Scientist: The target is a plasmid stabilization protein: MSAKYRLSRRALADPRHIFNHSTERWGEARANLYIQALYETFGKIAAAPDLGVKRQKRAWPFLMIEAQQHFIIYDVTPDAVLILTIQHQRRDIERLIQAMRPDLLQDIAKLSSH

The starting design is a 93-residue minibinder: DDFFSEDDFLRVLVEIKVRRMIRYYREKGKLDELMERLRNSKNKFDVLLEMLDIMEEAGEGDFADPEYANFMRFLFNWAKKNNLEEDFEELAQ

Structure prediction before any mutation:
């Protein structure tokens, strides 16, 4: 039985755009591997949501896992895993996610009611 | 609206791969041949799967990479199971 997940538009605005952008930067071969790896990683997260790490000092509801030089930010509901945003690894990633906190909480409310 | 399901994501991936196959045949000057095979087929994804096997065996370009070819094969089989044949013309644009 496949585990369920939902992707916010903030995390992946348009898979066509992600693929086209990746193709322009890396070529089609690497773009195909990248988008395949994203698909596989989302399935892994849905199957084992406890793979991610909570940021205990921040009291965030978010989980974070590193994959493919990106951080995937997600939350878990009884019905599904919610993929909230995907950010390239940066030295200031914690500051970025904290600034996004209000938007991510709003996304959780919207996606959980679906 | 504000989210994509796994199925929504897979449909986009199928679209990307269908268009890649068509572009490849256009670049080889074989688009008419491909379109005739698709037109005469009862299931267009079976045609694409057969052609993918041929390109993989021939070692052509990206199709020589088993991970790439296997993912395309997964997507086309998923598309068959999920009746995307009905939307093929939209996917192939």
């Amino acid at each position: 039985m496949s585990a369920k997940y939902r992707l916010s538009r903030r995390a992946l605005a348009d898979p066509r755009h992600i693929f086209n952008h990746s193709t322009e930067r890396w070529g089609e071969a690497r773009a195909n591997l990248y988008i395949q790896a994203l698909y596989e990683t989302f399935g892994k997260i849905a199957a084992a949501p406890d793979l991610g790490v909570k940021r205990q000092k921040r009291a965030w509801p978010f989980l974070m896992i590193e994959a493919q030089q990106h951080f995937i930010i997600y939350d878990v509901t009884p019905d599904a895993v919610l993929i909230l945003t995907i950010q390239h690894q940066r030295r200031d990633i914690e500051r970025l996610i904290q600034a996004m906190r209000p938007d991510l909480l709003q996304d959780i409310a919207k996606l959980s009611s679906h | 609206d504000d989210f994509f399901s796994e199925d929504d994501f897979l449909r986009v991936l199928v679209e990307i791969k269908v268009r890649r196959m068509i572009r490849y045949y256009r670049e080889k000057g074989k688009l008419d041949e491909l379109m005739e095979r698709l037109r005469n087929s009862k299931n267009k994804f079976d045609v694409l799967l057969e052609m993918l096997d041929i390109m993989e065996e021939a070692g052509e370009g990206d199709f020589a990479d088993p991970e790439y070819a296997n993912f395309m094969r997964f997507l086309f089989n998923w598309a068959k199971k999920n009746n995307l044949e009905e939307d093929f013309e939209e996917l192939a644009q």

What does the site look like?

Colleague: The structures and outcomes here are all computed, with no experiment behind them. The target offers a strand carrying Tyr5, Arg6 and Leu7, with Leu82 and Leu84 nearby. Beside it lies a helical surface, hydrophobic at Leu12, Pro15, Phe19, Ile35, Tyr39 and Phe42, and polar at Arg9, Arg16, Glu28, Asn32 and Gln36. The binder meets these mainly with its N-terminal loop and its first and fourth helices.

Scientist: Weaker or stronger: the binder with F4L/F9W?

Colleague: Much weaker, by prediction. The binder's Phe4 packs against target Leu7, Arg9, Leu12 and Pro15, and leucine loses the latter two. Tryptophan at binder position 9 reaches target Ile18 but gives up Leu12 and Tyr39, and the pose shifts. The bigger ring may fit poorly, though either mutation could be responsible.

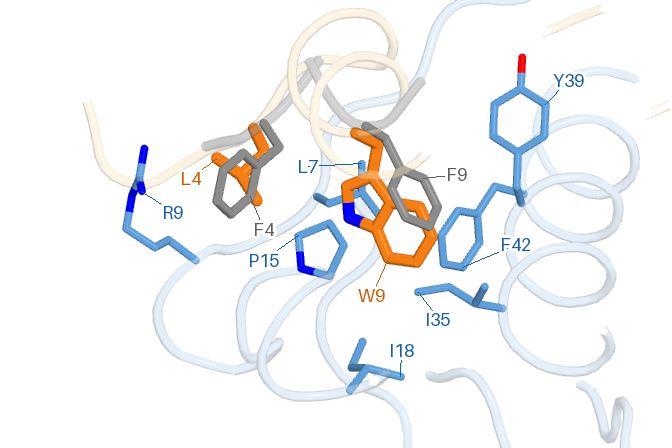
F9W and F4L near target Leu7, Pro15 and Tyr39, with old side chains gray, new ones orange and target residues blue. In every panel, a dashed line is a polar contact in that particular model; the text counts only contacts that most of the models share.

Scientist: Where does the F3Y/F9I/L13I/K17D variant land relative to the running best?

Colleague: Far below it in the predictions, with no reliable placement on the target. In the starting binder, Phe3 touches target Arg6, Leu111 and His114, Phe9 and Leu13 share Ile35, and Lys17 hydrogen-bonds to Asn32. Two β-branched isoleucines might strain the binder's helix, but the causes can't be separated.

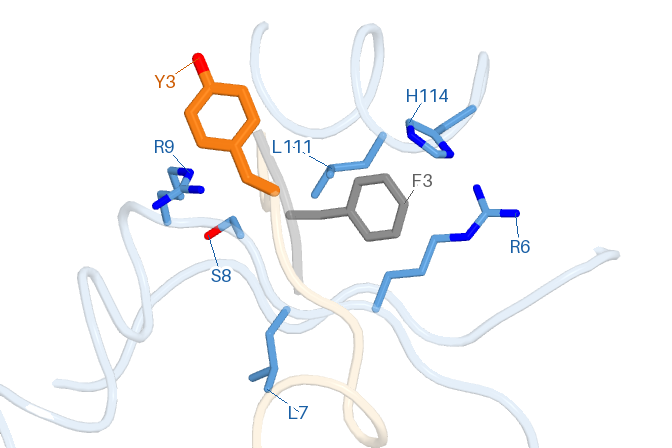
F3Y laid onto the earlier pose, near target Arg6, Leu111 and His114.

Scientist: Does E6L/E67D weaken the interaction between the binder and the target?

Colleague: Yes, it is predicted to weaken sharply, and the binding mode becomes uncertain. The binder's Glu6 rests on target Tyr5 and Tyr39 and hydrogen-bonds to the latter, which leucine's side chain cannot do. Glu67 only grazes target Leu33 and Gln36, so position 6 is the likelier cause.

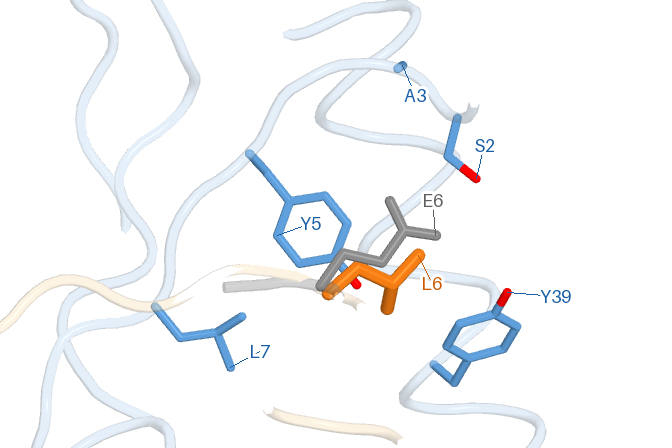
E6L beside target Tyr5, Leu7 and Tyr39.

Scientist: Is the binder weaker or stronger with F9M/L10Y?

Colleague: Predicted to be far weaker, again without a dependable pose. The binder's Phe9 sits amid target Leu7, Leu12, Pro15, Ile35, Tyr39 and Phe42, and Leu10 also leans on Tyr39. A flexible methionine beside a bulky tyrosine may disturb that packing.

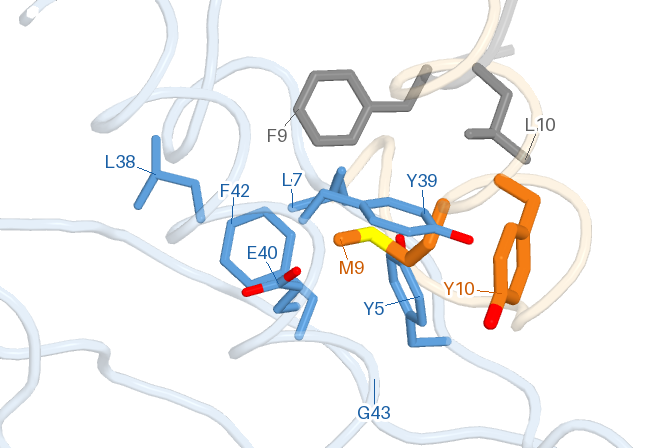
F9M and L10Y laid onto the earlier pose, near target Leu7, Tyr39 and Phe42.

Scientist: Where does F4I/F9L/I16V/E67M land?

Colleague: Far below the running best, as modelled. The binder's Ile4 loses target Leu12 and Pro15, while Leu9 loses Leu12, Ile35 and Tyr39. Val16 still touches target Phe19 and Met67 settles on Leu33, but binder Tyr68 drops its hydrogen bond to Asn32. Shrinking both phenylalanines together plausibly leaves the hydrophobic patch underfilled.

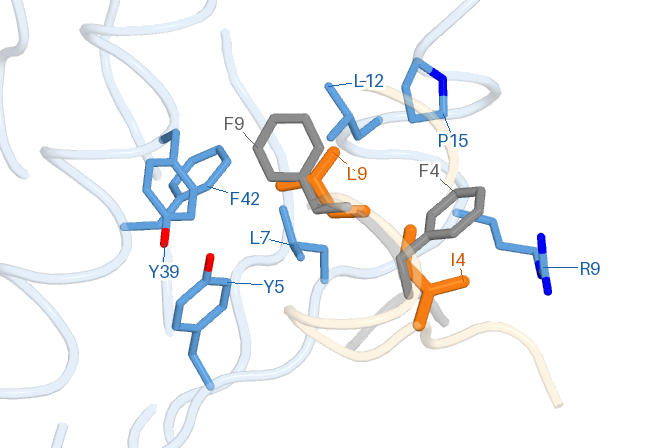
F9L and F4I near target Leu7, Leu12, Pro15 and Tyr39.

Scientist: Does D2E/F71A weaken the interaction?

Colleague: Yes, the prediction is weaker. Binder position 2 trades a backbone hydrogen bond with target Arg9 for a salt bridge to Lys110. The binder's Phe71 covers target Gln36 and Tyr39, whereas alanine merely brushes Asn32 and Gln36. Losing that ring probably outweighs the small packing gains elsewhere.

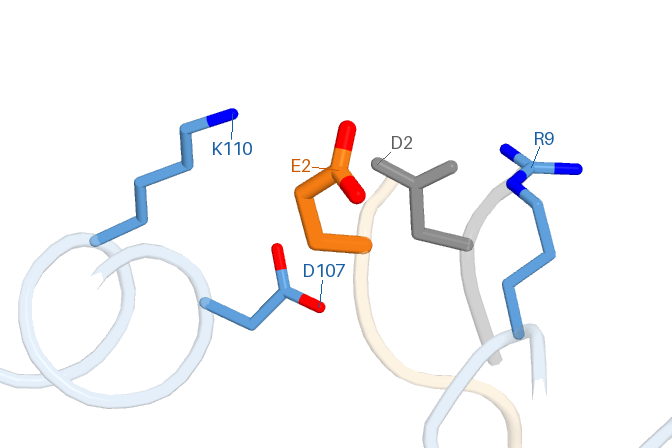
D2E with target Arg9, Asp107 and Lys110.

Scientist: Weaker or stronger with D2K/E6V?

Colleague: Much weaker in the model. The binder's Lys2 keeps the backbone bond to target Arg9, but Val6 holds only Tyr5, losing both packing and hydrogen bond to Tyr39. Binder Phe4 and Phe9 also shed contacts. Glu6 again looks important, though lysine near a target arginine may hurt too.

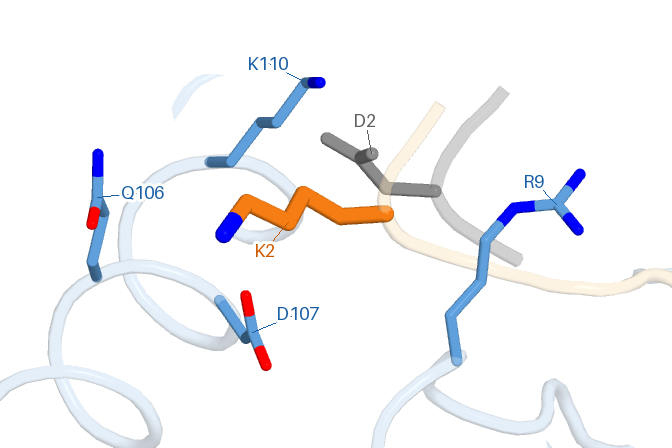
D2K with target Arg9, Asp107 and Lys110.

Scientist: Where does K17A/Y68S land relative to the running best?

Colleague: Above it in the predictions, so it becomes the running best. The binder's Lys17 and Tyr68 both hydrogen-bond to target Asn32. Ala17 makes no lasting contact, but Ser68 bonds to Asn32, including through backbone, and packs against Ala29 and Leu33. Binder Glu67 gains target Leu33, and Phe71 gains Ile35. Smaller side chains may let the fourth helix sit closer.

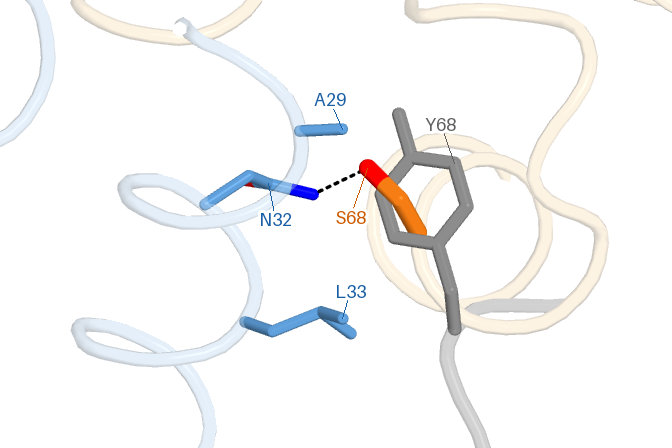
Y68S beside target Ala29, Asn32 and Leu33.

Scientist: Does V12A/E15Q weaken the interaction?

Colleague: Yes, severely by prediction, and no convincing pose emerges. The binder's Val12 packs on target Leu12, and Glu15 forms a salt bridge with Arg16. The pair removes both hydrophobic bulk and a complementary charge, and this step can't say which matters more.

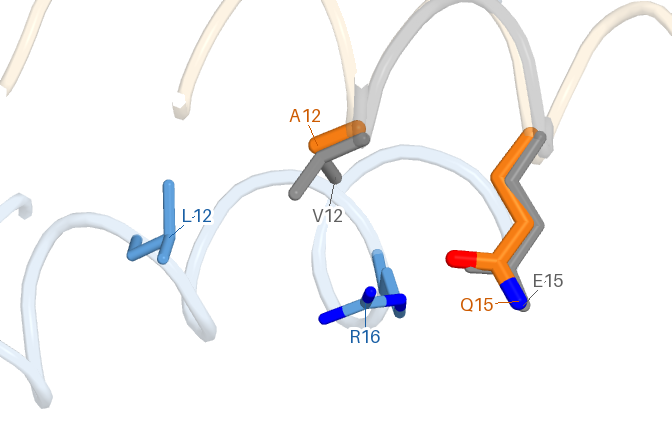
V12A and E15Q laid onto the earlier pose, near target Leu12 and Arg16.

Scientist: Weaker or stronger: the binder with F3M/I16F?

Colleague: Far weaker as computed, with its placement unresolved. In the running best, Phe3 lies against target Arg6, Leu7, Ser8, Leu82, Leu84 and Asp107, while Ile16 meets Arg16 and Phe19. Methionine may lack the flat face the first site suits, or phenylalanine may crowd the second.

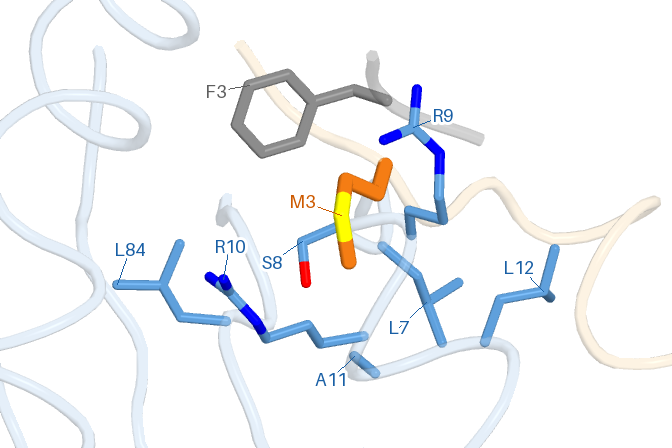
F3M laid onto the earlier pose, near target Leu7, Ser8 and Leu84.

Scientist: Where does F3W/R20A land?

Colleague: Above the running best, by prediction, and both mutations carry forward. The binder's Trp3 keeps the phenylalanine's contacts, adds target Ile108 and Leu111, and hydrogen-bonds to the backbone of Asp107. Ala20 gives up a salt bridge to target Glu28 but touches Phe19. Binder Phe63 and Met72 also gain target Glu28 and Asn32, respectively. The broader ring is a plausible contributor, though it isn't tested alone.

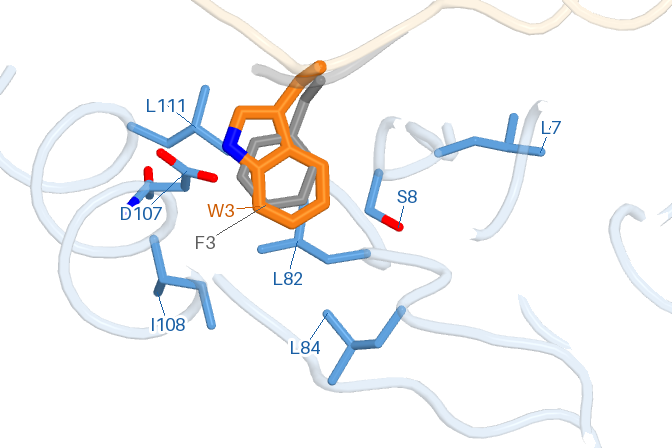
F3W among target Leu82, Leu84, Asp107, Ile108 and Leu111.

Scientist: Does F9L/E15Q weaken the interaction?

Colleague: No, the predicted interaction is essentially unaffected, and the running best stays. The binder's Leu9 keeps target Leu7, Leu12, Tyr39 and Phe42, exchanging Pro15 for Tyr5. Gln15 replaces the salt bridge to target Arg16 with a hydrogen bond. Both are tolerated here, which suggests their partner mutations, such as V12A, mattered in the earlier losses, although the background has changed.

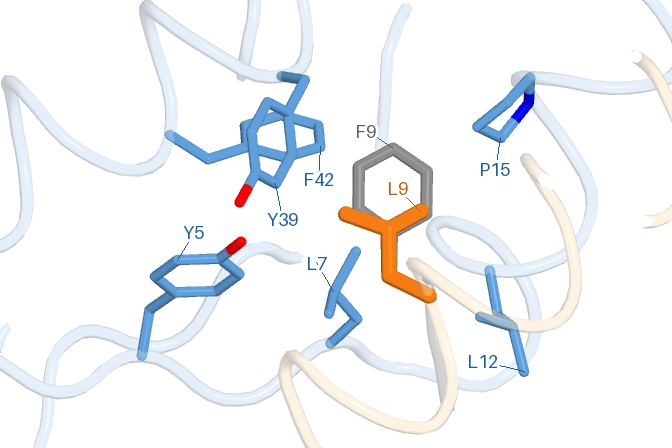
F9L among target Tyr5, Leu7, Leu12, Pro15, Tyr39 and Phe42.

Scientist: Weaker or stronger with D2E/E27R/A64V/F71Y?

Colleague: Predicted stronger, making it the running best. The binder's Glu2 keeps the salt bridge Asp2 has by now with target Arg9, without sitting near the like-charged Asp107. Position 27, previously without steady contact, now pairs its arginine with target Glu28. Val64 skims target Ala29, and Tyr71 keeps Gln36 while trading Ile35 and Tyr39 for Asn32. Binder Phe63 gains a backbone bond to Ala29 as Asp62 withdraws from Glu28 and Ala29. Better charge matching may help, but the credit can't be divided.

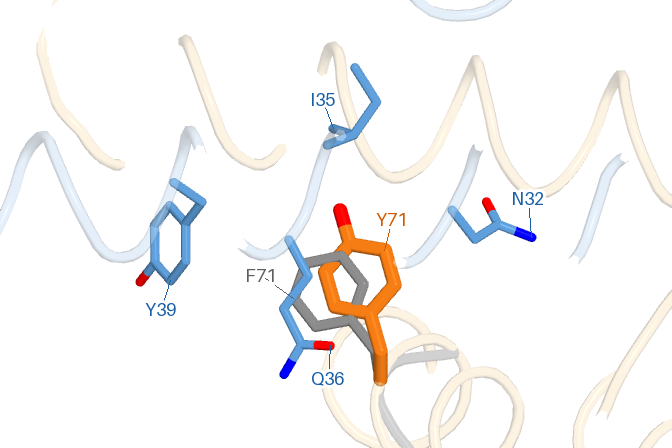
F71Y near target Asn32, Ile35, Gln36 and Tyr39.

Scientist: Where does F4Y/F9H/A20N/R27I land relative to the running best?

Colleague: Far below it, as modelled. The binder's Tyr4 and Asn20 preserve the old contacts, but His9 loses target Leu12 and Pro15, and Ile27 abandons the salt bridge to Glu28. A polar ring in a hydrophobic patch and the missing charge pair are both reasonable suspects.

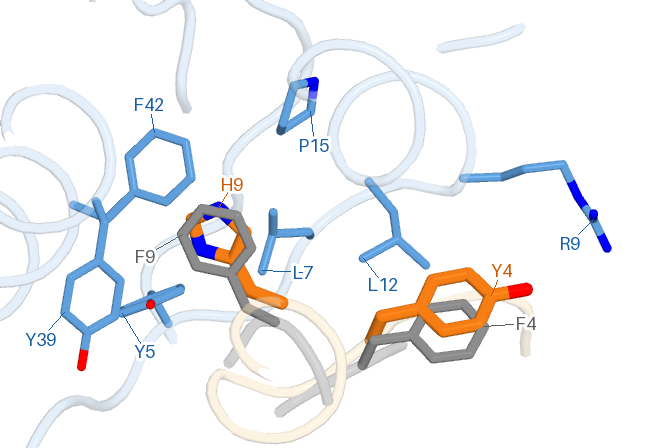
F4Y and F9H near target Leu7, Leu12, Pro15 and Phe42.

Scientist: Does W3Y/E6K/Y71L/M72E weaken the interaction?

Colleague: Yes, the predicted loss is large, and there is no trustworthy pose to inspect. The mutations shrink the binder's ring on target Leu82 and Leu84, reverse the charge beside Tyr39, remove the ring over Asn32 and Gln36, and put an acid where methionine packs on Asn32. Any could contribute.

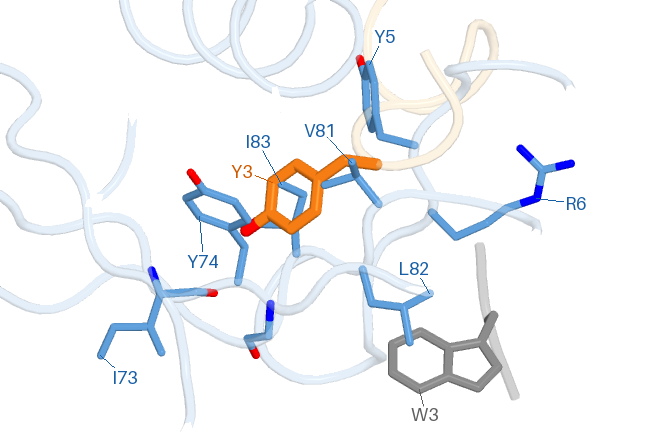
W3Y laid onto the earlier pose, near target Arg6, Leu82 and Leu84.

Scientist: Weaker or stronger: the binder with F4Y/F63Y?

Colleague: Neither, by prediction, so the running best stays. The binder's Tyr4 loses packing on target Leu7 but keeps the backbone bond to it, along with Ser8, Arg9 and Leu12. Tyr63 matches phenylalanine's contacts with target Glu28 and Ala29. Both sites seem to accept a hydroxyl, so F4Y probably doesn't explain the earlier drop.

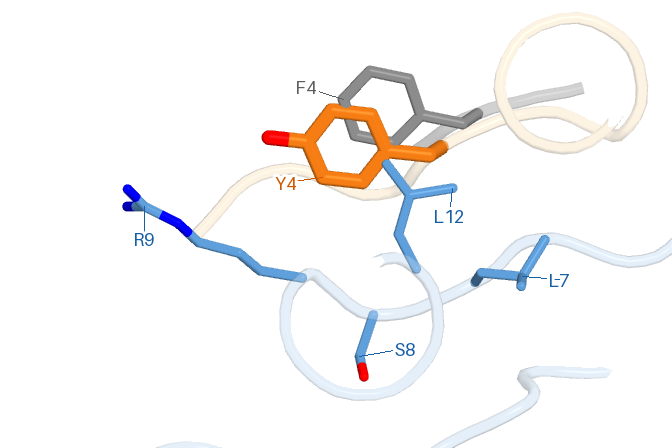
F4Y beside target Leu7, Ser8, Arg9 and Leu12.

Scientist: Which design is best overall?

Colleague: The one carrying D2E/F3W/K17A/R20A/E27R/A64V/Y68S/F71Y, predicted to be far better than the start, with a confidently modelled interface: DEWFSEDDFLRVLVEIAVRAMIRYYRRKGKLDELMERLRNSKNKFDVLLEMLDIMEEAGEGDFVDPESANYMRFLFNWAKKNNLEEDFEELAQ

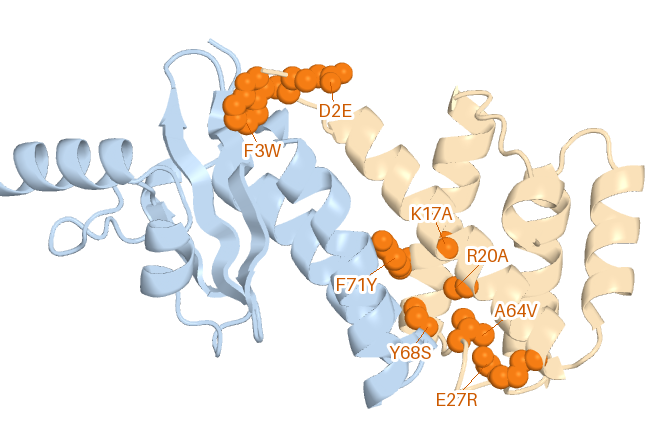
The final complex, with the target pale blue, the binder pale orange and side chains that differ from the start as orange spheres.

Scientist: What does this target want from a binder?

Colleague: The predictions favor aromatic residues in the binder's opening loop: tryptophan at 3 over target Leu82 and Leu84, and phenylalanine or tyrosine at 4, its backbone bonded to Leu7. On the first helix they favor Glu6 against target Tyr39, phenylalanine or leucine at 9 in the hydrophobic patch, and retaining Val12 and Ile16. Around that core, they favor an acid at binder position 2 for target Arg9, glutamate or glutamine at 15 for Arg16, and arginine at 27 for Glu28. Small residues at binder positions 17, 20 and 68 go with better predictions, as does keeping a ring at 71 over target Gln36.

They disfavor replacing the binder's Glu6, putting an aliphatic residue at 4, using tryptophan or histidine at 9, and trimming 12 or 71 to alanine. Since mutations always come in groups here, each of these preferences remains an inference.